Student: How does a small protein grip a site that mixes an oily helix with charged side chains and arginine-bearing loops? The target is a pyridoxamine 5'-phosphate oxidase N-terminal domain-containing protein, and the design is a 68-residue minibinder.

Target: MTLSPALSALADESFVSLTTFRRSGVGVSTPVWISRDGTELIVTTPRKSGKVKRLRNDPRVTLVPCDRRGRVKEGAAVVEGSARIVSDEETVERLGKVFARKYRLEYRVFLFIEGIVTRGDRTRVMLRISDR

Starting binder: SRRQARKLRRILRLARKYYPGYKIDPEEVEDLAELLADPERVERVADMIAFSELDPEVAEEFIEALLD

The two are predicted to dock like this:
Amino acid sequence: MTLSPALSALADESFVSLTTFRRSGVGVSTPVWISRDGTELIVTTPRKSGKVKRLRNDPRVTLVPCDRRGRVKEGAAVVEGSARIVSDEETVERLGKVFARKYRLEYRVFLFIEGIVTRGDRTRVMLRISDR
Amino acid sequence: SRRQARKLRRILRLARKYYPGYKIDPEEVEDLAELLADPERVERVADMIAFSELDPEVAEEFIEALLD
């Protein structure tokens, strides 16, 4: 059980543009930090994010490499996938350490600022992304 | 540096403004100070805040403090 070649290439990126979809079919794209856990890609996001709301309705995603501002090069390959929300505390904590090891200082500072802006609503979930 | 120290104080003031009950961990202060010493890391964090789904008015104050 390994990541598909397309998903595996994304695991080496720092940022990907993750698109999730409204009921209307309109895509909403945001840059996200990407990591790998086993045969899936993982994304961390606040429980109350728009991504989570959209994924409860439609698990489809697309991913494309981007820079830290979400800019995508013309012609970049779009990878299709399916995202599953994982919210059990033990798994979220374990996967959070994967992100902390990969992104180190920037991740910790971002989470600090996010915690302030959200006034302590820090509950995060993980998105597990597989083919399709 | 004096500039980095001023940025740090501004960020800590924003933290007290927007979340006054939060007790900032000394390690968080050290992380902020280390980040502020590296302009590329500062820009990466500022971009992540700018393109996040956070309250844009509050987020902008933090971005301004980081990039000041």

Tutor: It has to reconcile nonpolar packing with the needs of charged groups. All structures here, and all verdicts on binding, are computed rather than measured.

Student: Take the binder mutation p.Tyr18Glu. Tyr18, in helix 1, makes a backbone hydrogen bond to target Arg119.

Tutor: Predicted affinity is essentially unchanged, so the starting design remains the baseline, the best design so far, on which each mutant is built. Glu18 keeps that bond and adds a salt bridge to Arg119, perhaps too exposed to water to count for much.

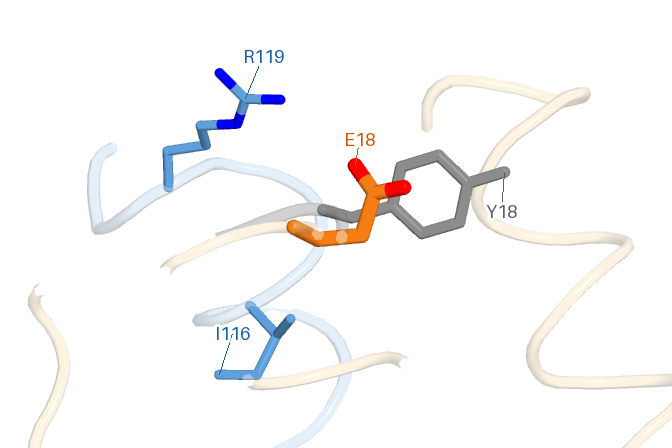
Mutation p.Tyr18Glu near target Ile116 and Arg119, with the old side chain gray, the new one orange and target residues blue. Throughout, dashed lines are the polar contacts of just the one model drawn; the text goes by what most predictions agree on, which may be fewer bonds.

Student: What about p.Asp31Asn? In helix 2, Asp31 touches target Leu105 and pairs with Arg108.

Tutor: The prediction is a tie, and the baseline stays. Asn31 retains Leu105 but loses the salt bridge, which therefore seems dispensable.

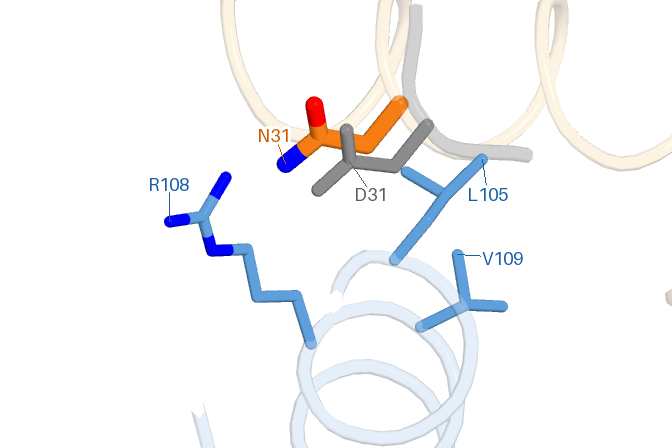
Mutation p.Asp31Asn beside target Leu105, Arg108 and Val109.

Student: Ile49, in helix 3, rests against target Phe110 and Ile113. What does p.Ile49Glu do?

Tutor: It is expected to reduce affinity and is dropped. The binder shifts, placing Glu49 against target Thr30 and Pro31, probably because burying a carboxylate among nonpolar side chains is costly.

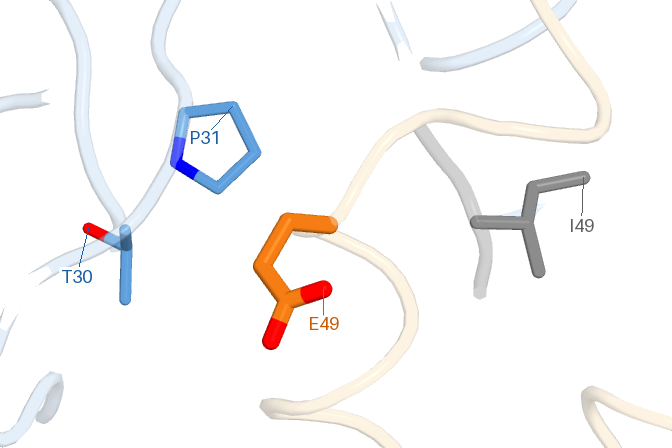
Mutation p.Ile49Glu near target Thr30 and Pro31, with the old binder laid onto the new pose.

Student: And p.Glu43Val, where the helix 3 glutamate forms a salt bridge with target Arg68?

Tutor: It scores about level and is not adopted. Val43 only grazes Arg68, suggesting that this ion pair contributes little.

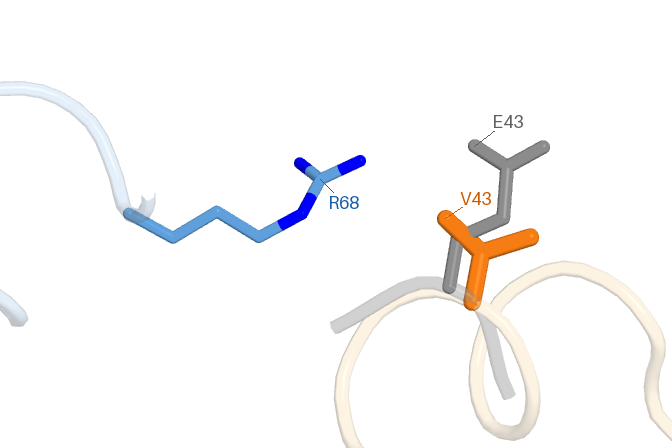
Mutation p.Glu43Val beside target Arg68.

Student: Phe51, at the end of helix 3, lies against target Pro31 and Arg69. How does p.Phe51Ile fare?

Tutor: Modelled affinity holds steady, and so does the baseline. Ile51 keeps Pro31 and trades Arg69 for target Phe15, so an aromatic ring appears unnecessary here.

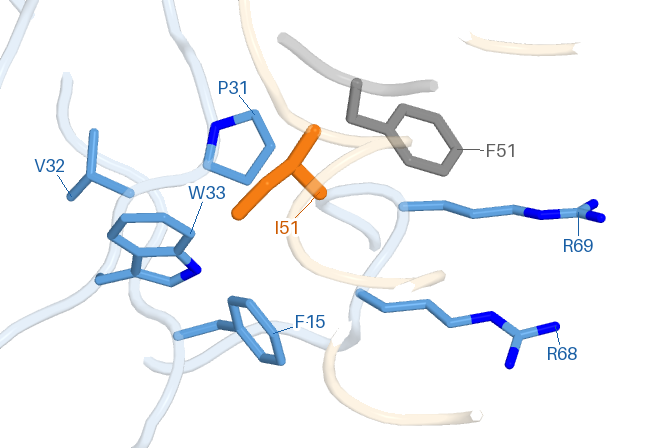
Mutation p.Phe51Ile among target residues including Phe15, Pro31 and Arg69.

Student: Consider p.Arg41Gln/p.Phe51Gln. It changes the same phenylalanine along with Arg41 of helix 3, which touches target Leu105 and pairs with Glu106.

Tutor: This mutant comes out ahead in the prediction and becomes the baseline. Gln41 touches Glu106 without a salt bridge, while Gln51 keeps both of the phenylalanine's partners. The contacts don't explain the gain, and neither mutation can be credited alone.

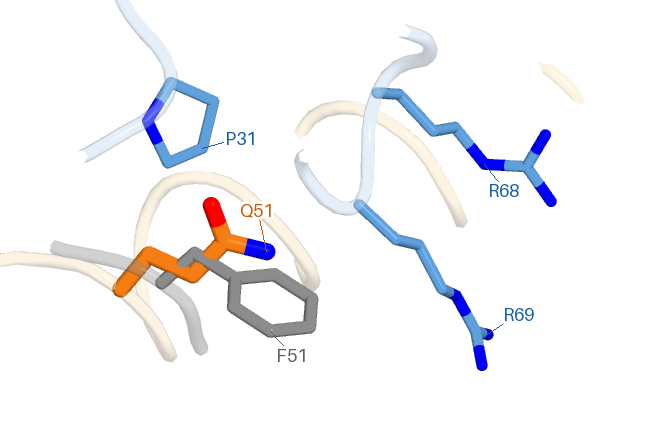
Mutation p.Phe51Gln beside target Pro31, Arg68 and Arg69.

Student: Binder Glu43 now pairs with target Arg68 and Arg69, and Gln51 meets Pro31 and Arg69. What happens with p.Glu43Ile/p.Gln51Phe?

Tutor: The score hardly moves, so the baseline stands. Ile43 leans on Arg68, and Phe51 takes over the glutamine's contacts. That hints that Gln51 is not essential, though the accompanying mutation clouds the comparison.

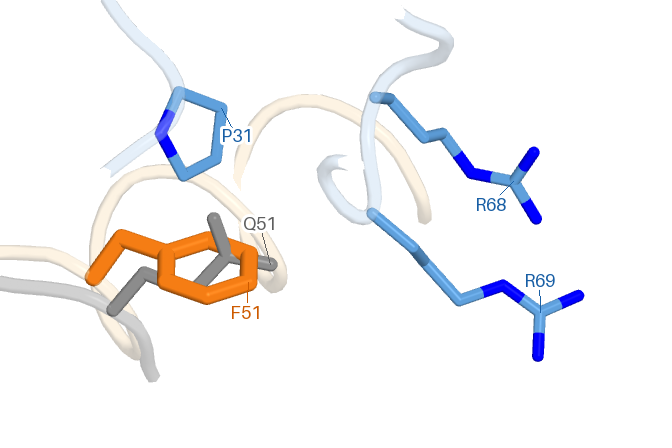
Mutation p.Gln51Phe beside target Pro31, Arg68 and Arg69.

Student: How about p.Glu43Asp/p.Leu54Trp? Glu43 has those two salt bridges, and Leu54, in a binder loop, contacts target Glu114 and Val117.

Tutor: The pair is inferior by the score and is discarded. Asp43 scarcely reaches Arg68, while Trp54 adds target Phe110 and Ile113 to the leucine's contacts. The bulky ring may fit awkwardly, but either mutation could be responsible.

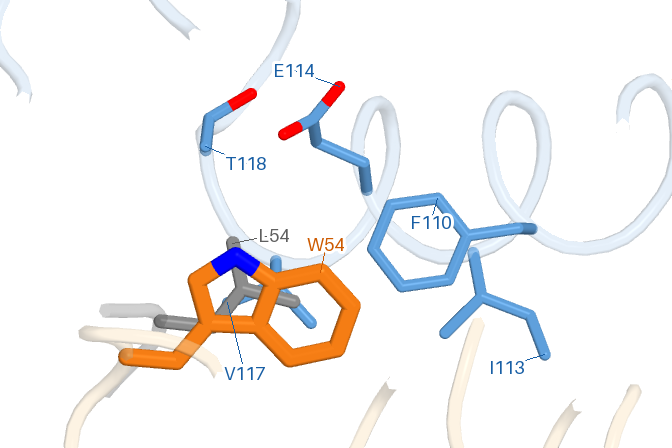
Mutation p.Leu54Trp among target Phe110, Ile113, Glu114, Val117 and Thr118.

Student: Arg44, in helix 3, lies along target Phe15 and Arg68 and forms a salt bridge with Glu106. What of p.Arg44Met?

Tutor: A large drop in affinity is expected, so Arg44 stays. Methionine touches the same three residues but cannot pair with Glu106, which suggests that this particular charge matters.

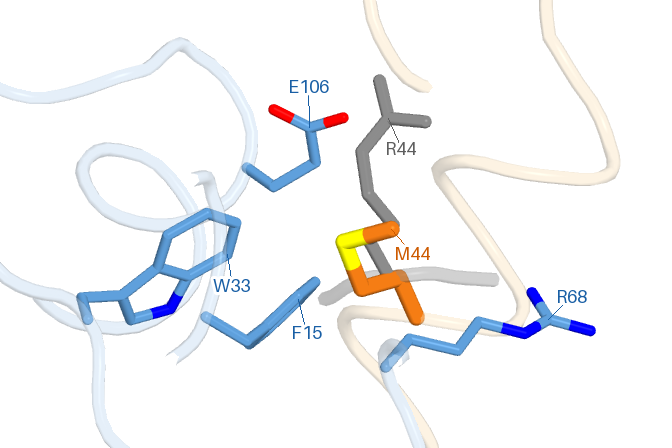
Mutation p.Arg44Met among target Phe15, Trp33, Arg68 and Glu106.

Student: Returning to binder Tyr18 and its backbone bond to target Arg119, what does p.Tyr18Gln do?

Tutor: It is expected to enhance affinity and joins the baseline. Gln18 keeps that bond, settles against target Ile116 and Val117, and hydrogen-bonds to the Val117 backbone. An amide can donate a hydrogen bond to a carbonyl, whereas charged glutamate cannot, which may explain their different outcomes.

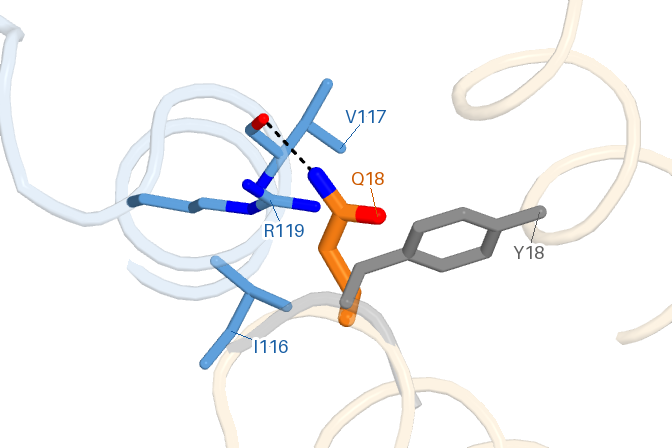
Mutation p.Tyr18Gln beside target Ile116, Val117 and Arg119.

Student: And p.Ile49Thr, at the isoleucine that sits on target Phe110 and Ile113?

Tutor: It draws level in the prediction and is not carried forward. Thr49 only brushes those residues, so the earlier trouble with glutamate probably owes more to charge than to lost packing.

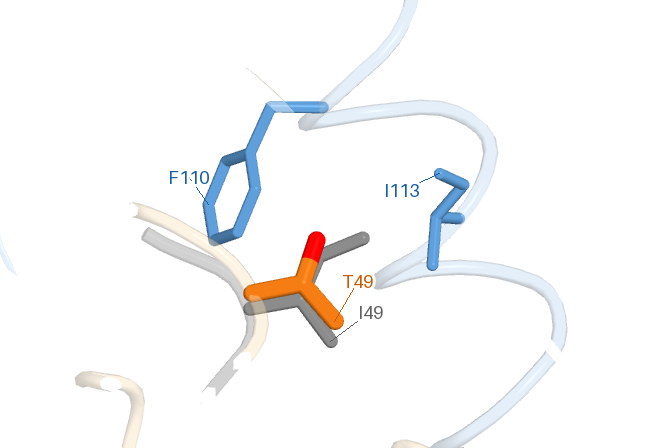
Mutation p.Ile49Thr beside target Phe110 and Ile113.

Student: In the binder's first loop, Tyr22 touches target Ile116, and Ile24 touches target Phe112. Suppose they swap, as p.Tyr22Ile/p.Ile24Tyr.

Tutor: That mutant comes out far behind in the prediction and is dropped. Each position keeps its partner, although binder Gln18 loses its packing against target Val117. Shape may matter here, but the contacts don't account for so large a loss.

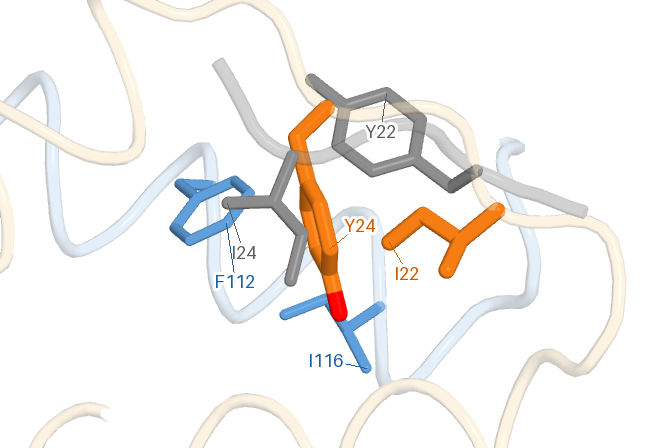
Mutations p.Tyr22Ile/p.Ile24Tyr beside target Phe112 and Ile116.

Student: Phe62, in helix 4, nestles against target Ile113, Ile116 and Val117. How does p.Phe62Tyr compare?

Tutor: By the score it is far inferior, and Phe62 remains. Tyr62 loses Ile116, and binder Gln18 again stops packing against Val117. The added hydroxyl is probably hard to accommodate on this oily patch.

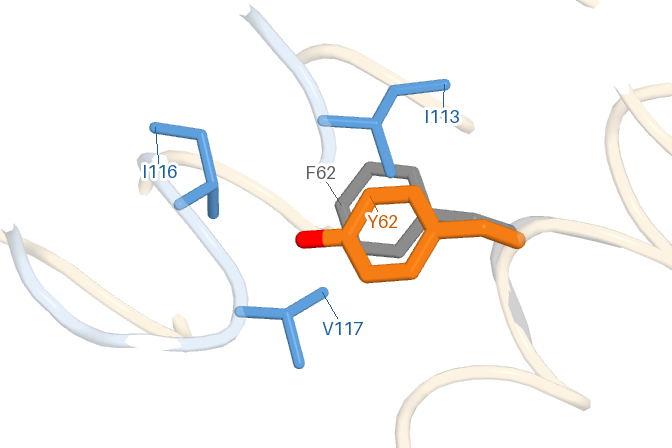
Mutation p.Phe62Tyr beside target Ile113, Ile116 and Val117.

Student: Met48, in helix 3, reaches the target's aromatic Phe15, Trp33 and Phe110. What follows from p.Met48Ile?

Tutor: It is expected to reduce affinity sharply and is set aside. Ile48 loses all three rings and meets target Glu106 instead, while binder Gln18 and Glu53 each lose a hydrogen bond. A shorter, branched side chain plausibly cannot reach the rings, and the binder shifts.

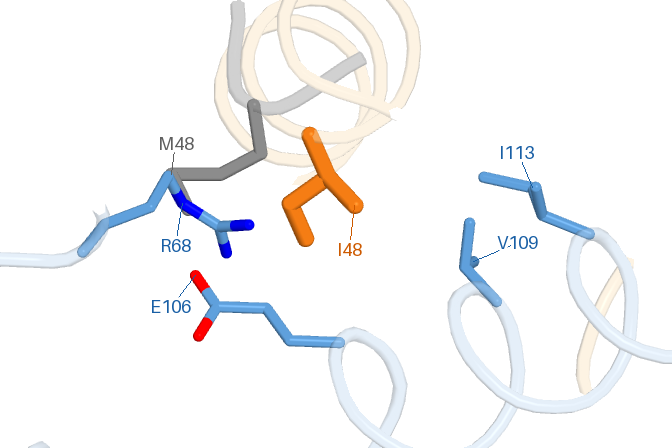
Mutation p.Met48Ile near target Arg68, Glu106, Val109 and Ile113, with the old binder laid onto the new pose.

Student: And p.Met48Lys, starting from those same three aromatic contacts?

Tutor: Lysine is superior by the score and enters the baseline. It keeps target Trp33 and Phe110, though not Phe15. Like methionine it is long and unbranched, and its positive tip might interact favorably with the ring faces, although that is an inference.

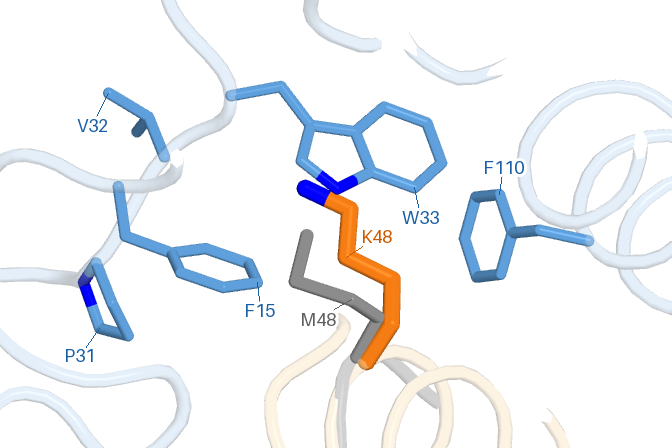
Mutation p.Met48Lys among target residues including Phe15, Trp33 and Phe110.

Student: What about p.Ile49Leu, with Ile49 still against target Phe110 and Ile113?

Tutor: No real change in affinity is predicted, so isoleucine stays. Leu49 holds both contacts, and the position seems indifferent to where the side chain branches.

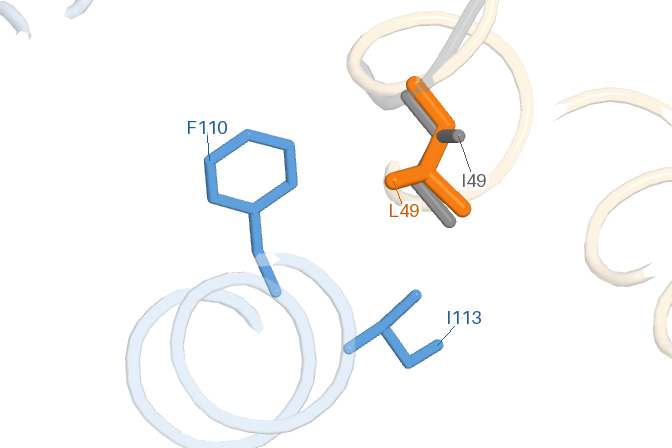
Mutation p.Ile49Leu beside target Phe110 and Ile113.

Student: Binder Leu54 now rests on target Val117 alone. How does p.Leu54Asp fare?

Tutor: The prediction puts it far behind, leaving the baseline as it is. Asp54 leaves Val117 for target Thr118. A short, charged side chain is likely a poor cover for the nonpolar valine.

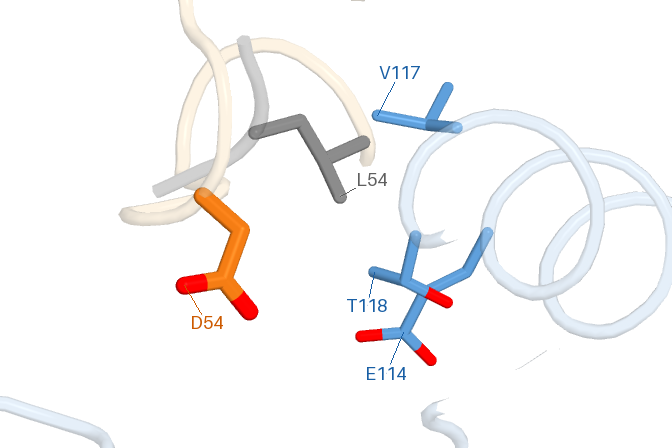
Mutation p.Leu54Asp beside target Glu114, Val117 and Thr118.

Student: Take p.Phe62Glu/p.Leu66Tyr in helix 4. Phe62 covers target Ile113, Ile116 and Val117, while Leu66 just skims Ile113.

Tutor: Together they are expected to reduce affinity greatly, and neither is kept. Glu62 abandons the patch to pair with target Arg119, Tyr66 finds no lasting contact, and binder Ala15 and Gln18 lose Ile116. Losing the phenyl ring is a plausible cause, given p.Phe62Tyr, but the two mutations aren't separated.

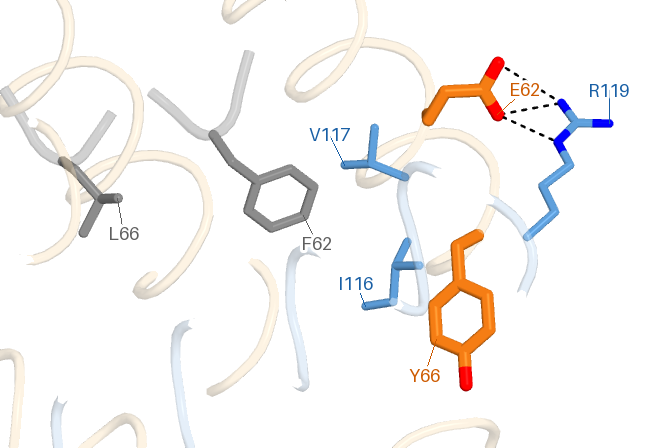
Mutations p.Phe62Glu/p.Leu66Tyr near target Ile116, Val117 and Arg119, with the old binder laid onto the new pose.

Student: Asp47, in helix 3, pairs with target Arg68 and Arg69. Glu53, in the following loop, touches target Ser49 and hydrogen-bonds to the Gly50 backbone. What does p.Asp47Lys/p.Glu53Asp do?

Tutor: It is markedly inferior by the score and is discarded. Lys47 puts a positive charge near Arg69, while the shorter Asp53 loses the hydrogen bond and hardly reaches Ser49. Repulsion and lost reach could both contribute.

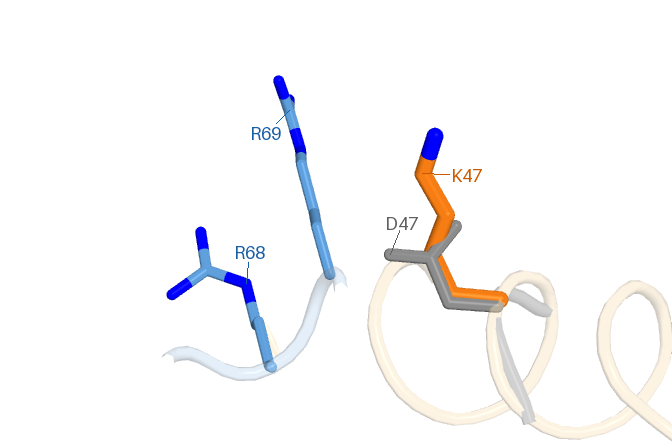
Mutation p.Asp47Lys beside target Arg68 and Arg69.

Student: Which design is best overall?

Tutor: The one carrying p.Tyr18Gln/p.Arg41Gln/p.Met48Lys/p.Phe51Gln. It comes out far ahead of the start in the prediction, and its interface is modelled with confidence.

Final binder: SRRQARKLRRILRLARKQYPGYKIDPEEVEDLAELLADPEQVERVADKIAQSELDPEVAEEFIEALLD

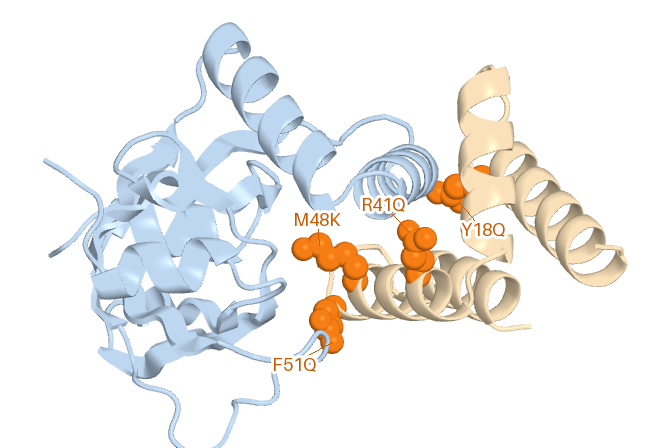
The whole final complex, with the target pale blue, the binder pale orange and side chains that differ from the start as orange spheres.

Student: So what does this target want from a binder?

Tutor: The predictions favor nonpolar cover for target Ile113, Ile116 and Val117, with phenylalanine at binder position 62 and leucine at 54. Beside that patch, they favor glutamine at 18, which can hydrogen-bond to the target backbone, and the original arrangement of binder Tyr22 and Ile24.

In binder helix 3, they favor a long, unbranched side chain at 48, with lysine the best of those tried, against target Trp33 and Phe110. Arginine at 44 suits target Glu106. Binder Asp47, facing the target's two arginines, and Glu53, reaching its backbone, look worth keeping, though they are only tested together. The same caution applies to the glutamines at 41 and 51.

Binder positions 31, 43 and 51 appear more forgiving, and 49 accepts isoleucine, leucine or threonine. The predictions argue against an acid at 49 or 54, a polar group at 62, a short branched residue at 48, losing the charge at 44 and, probably, a positive charge at 47.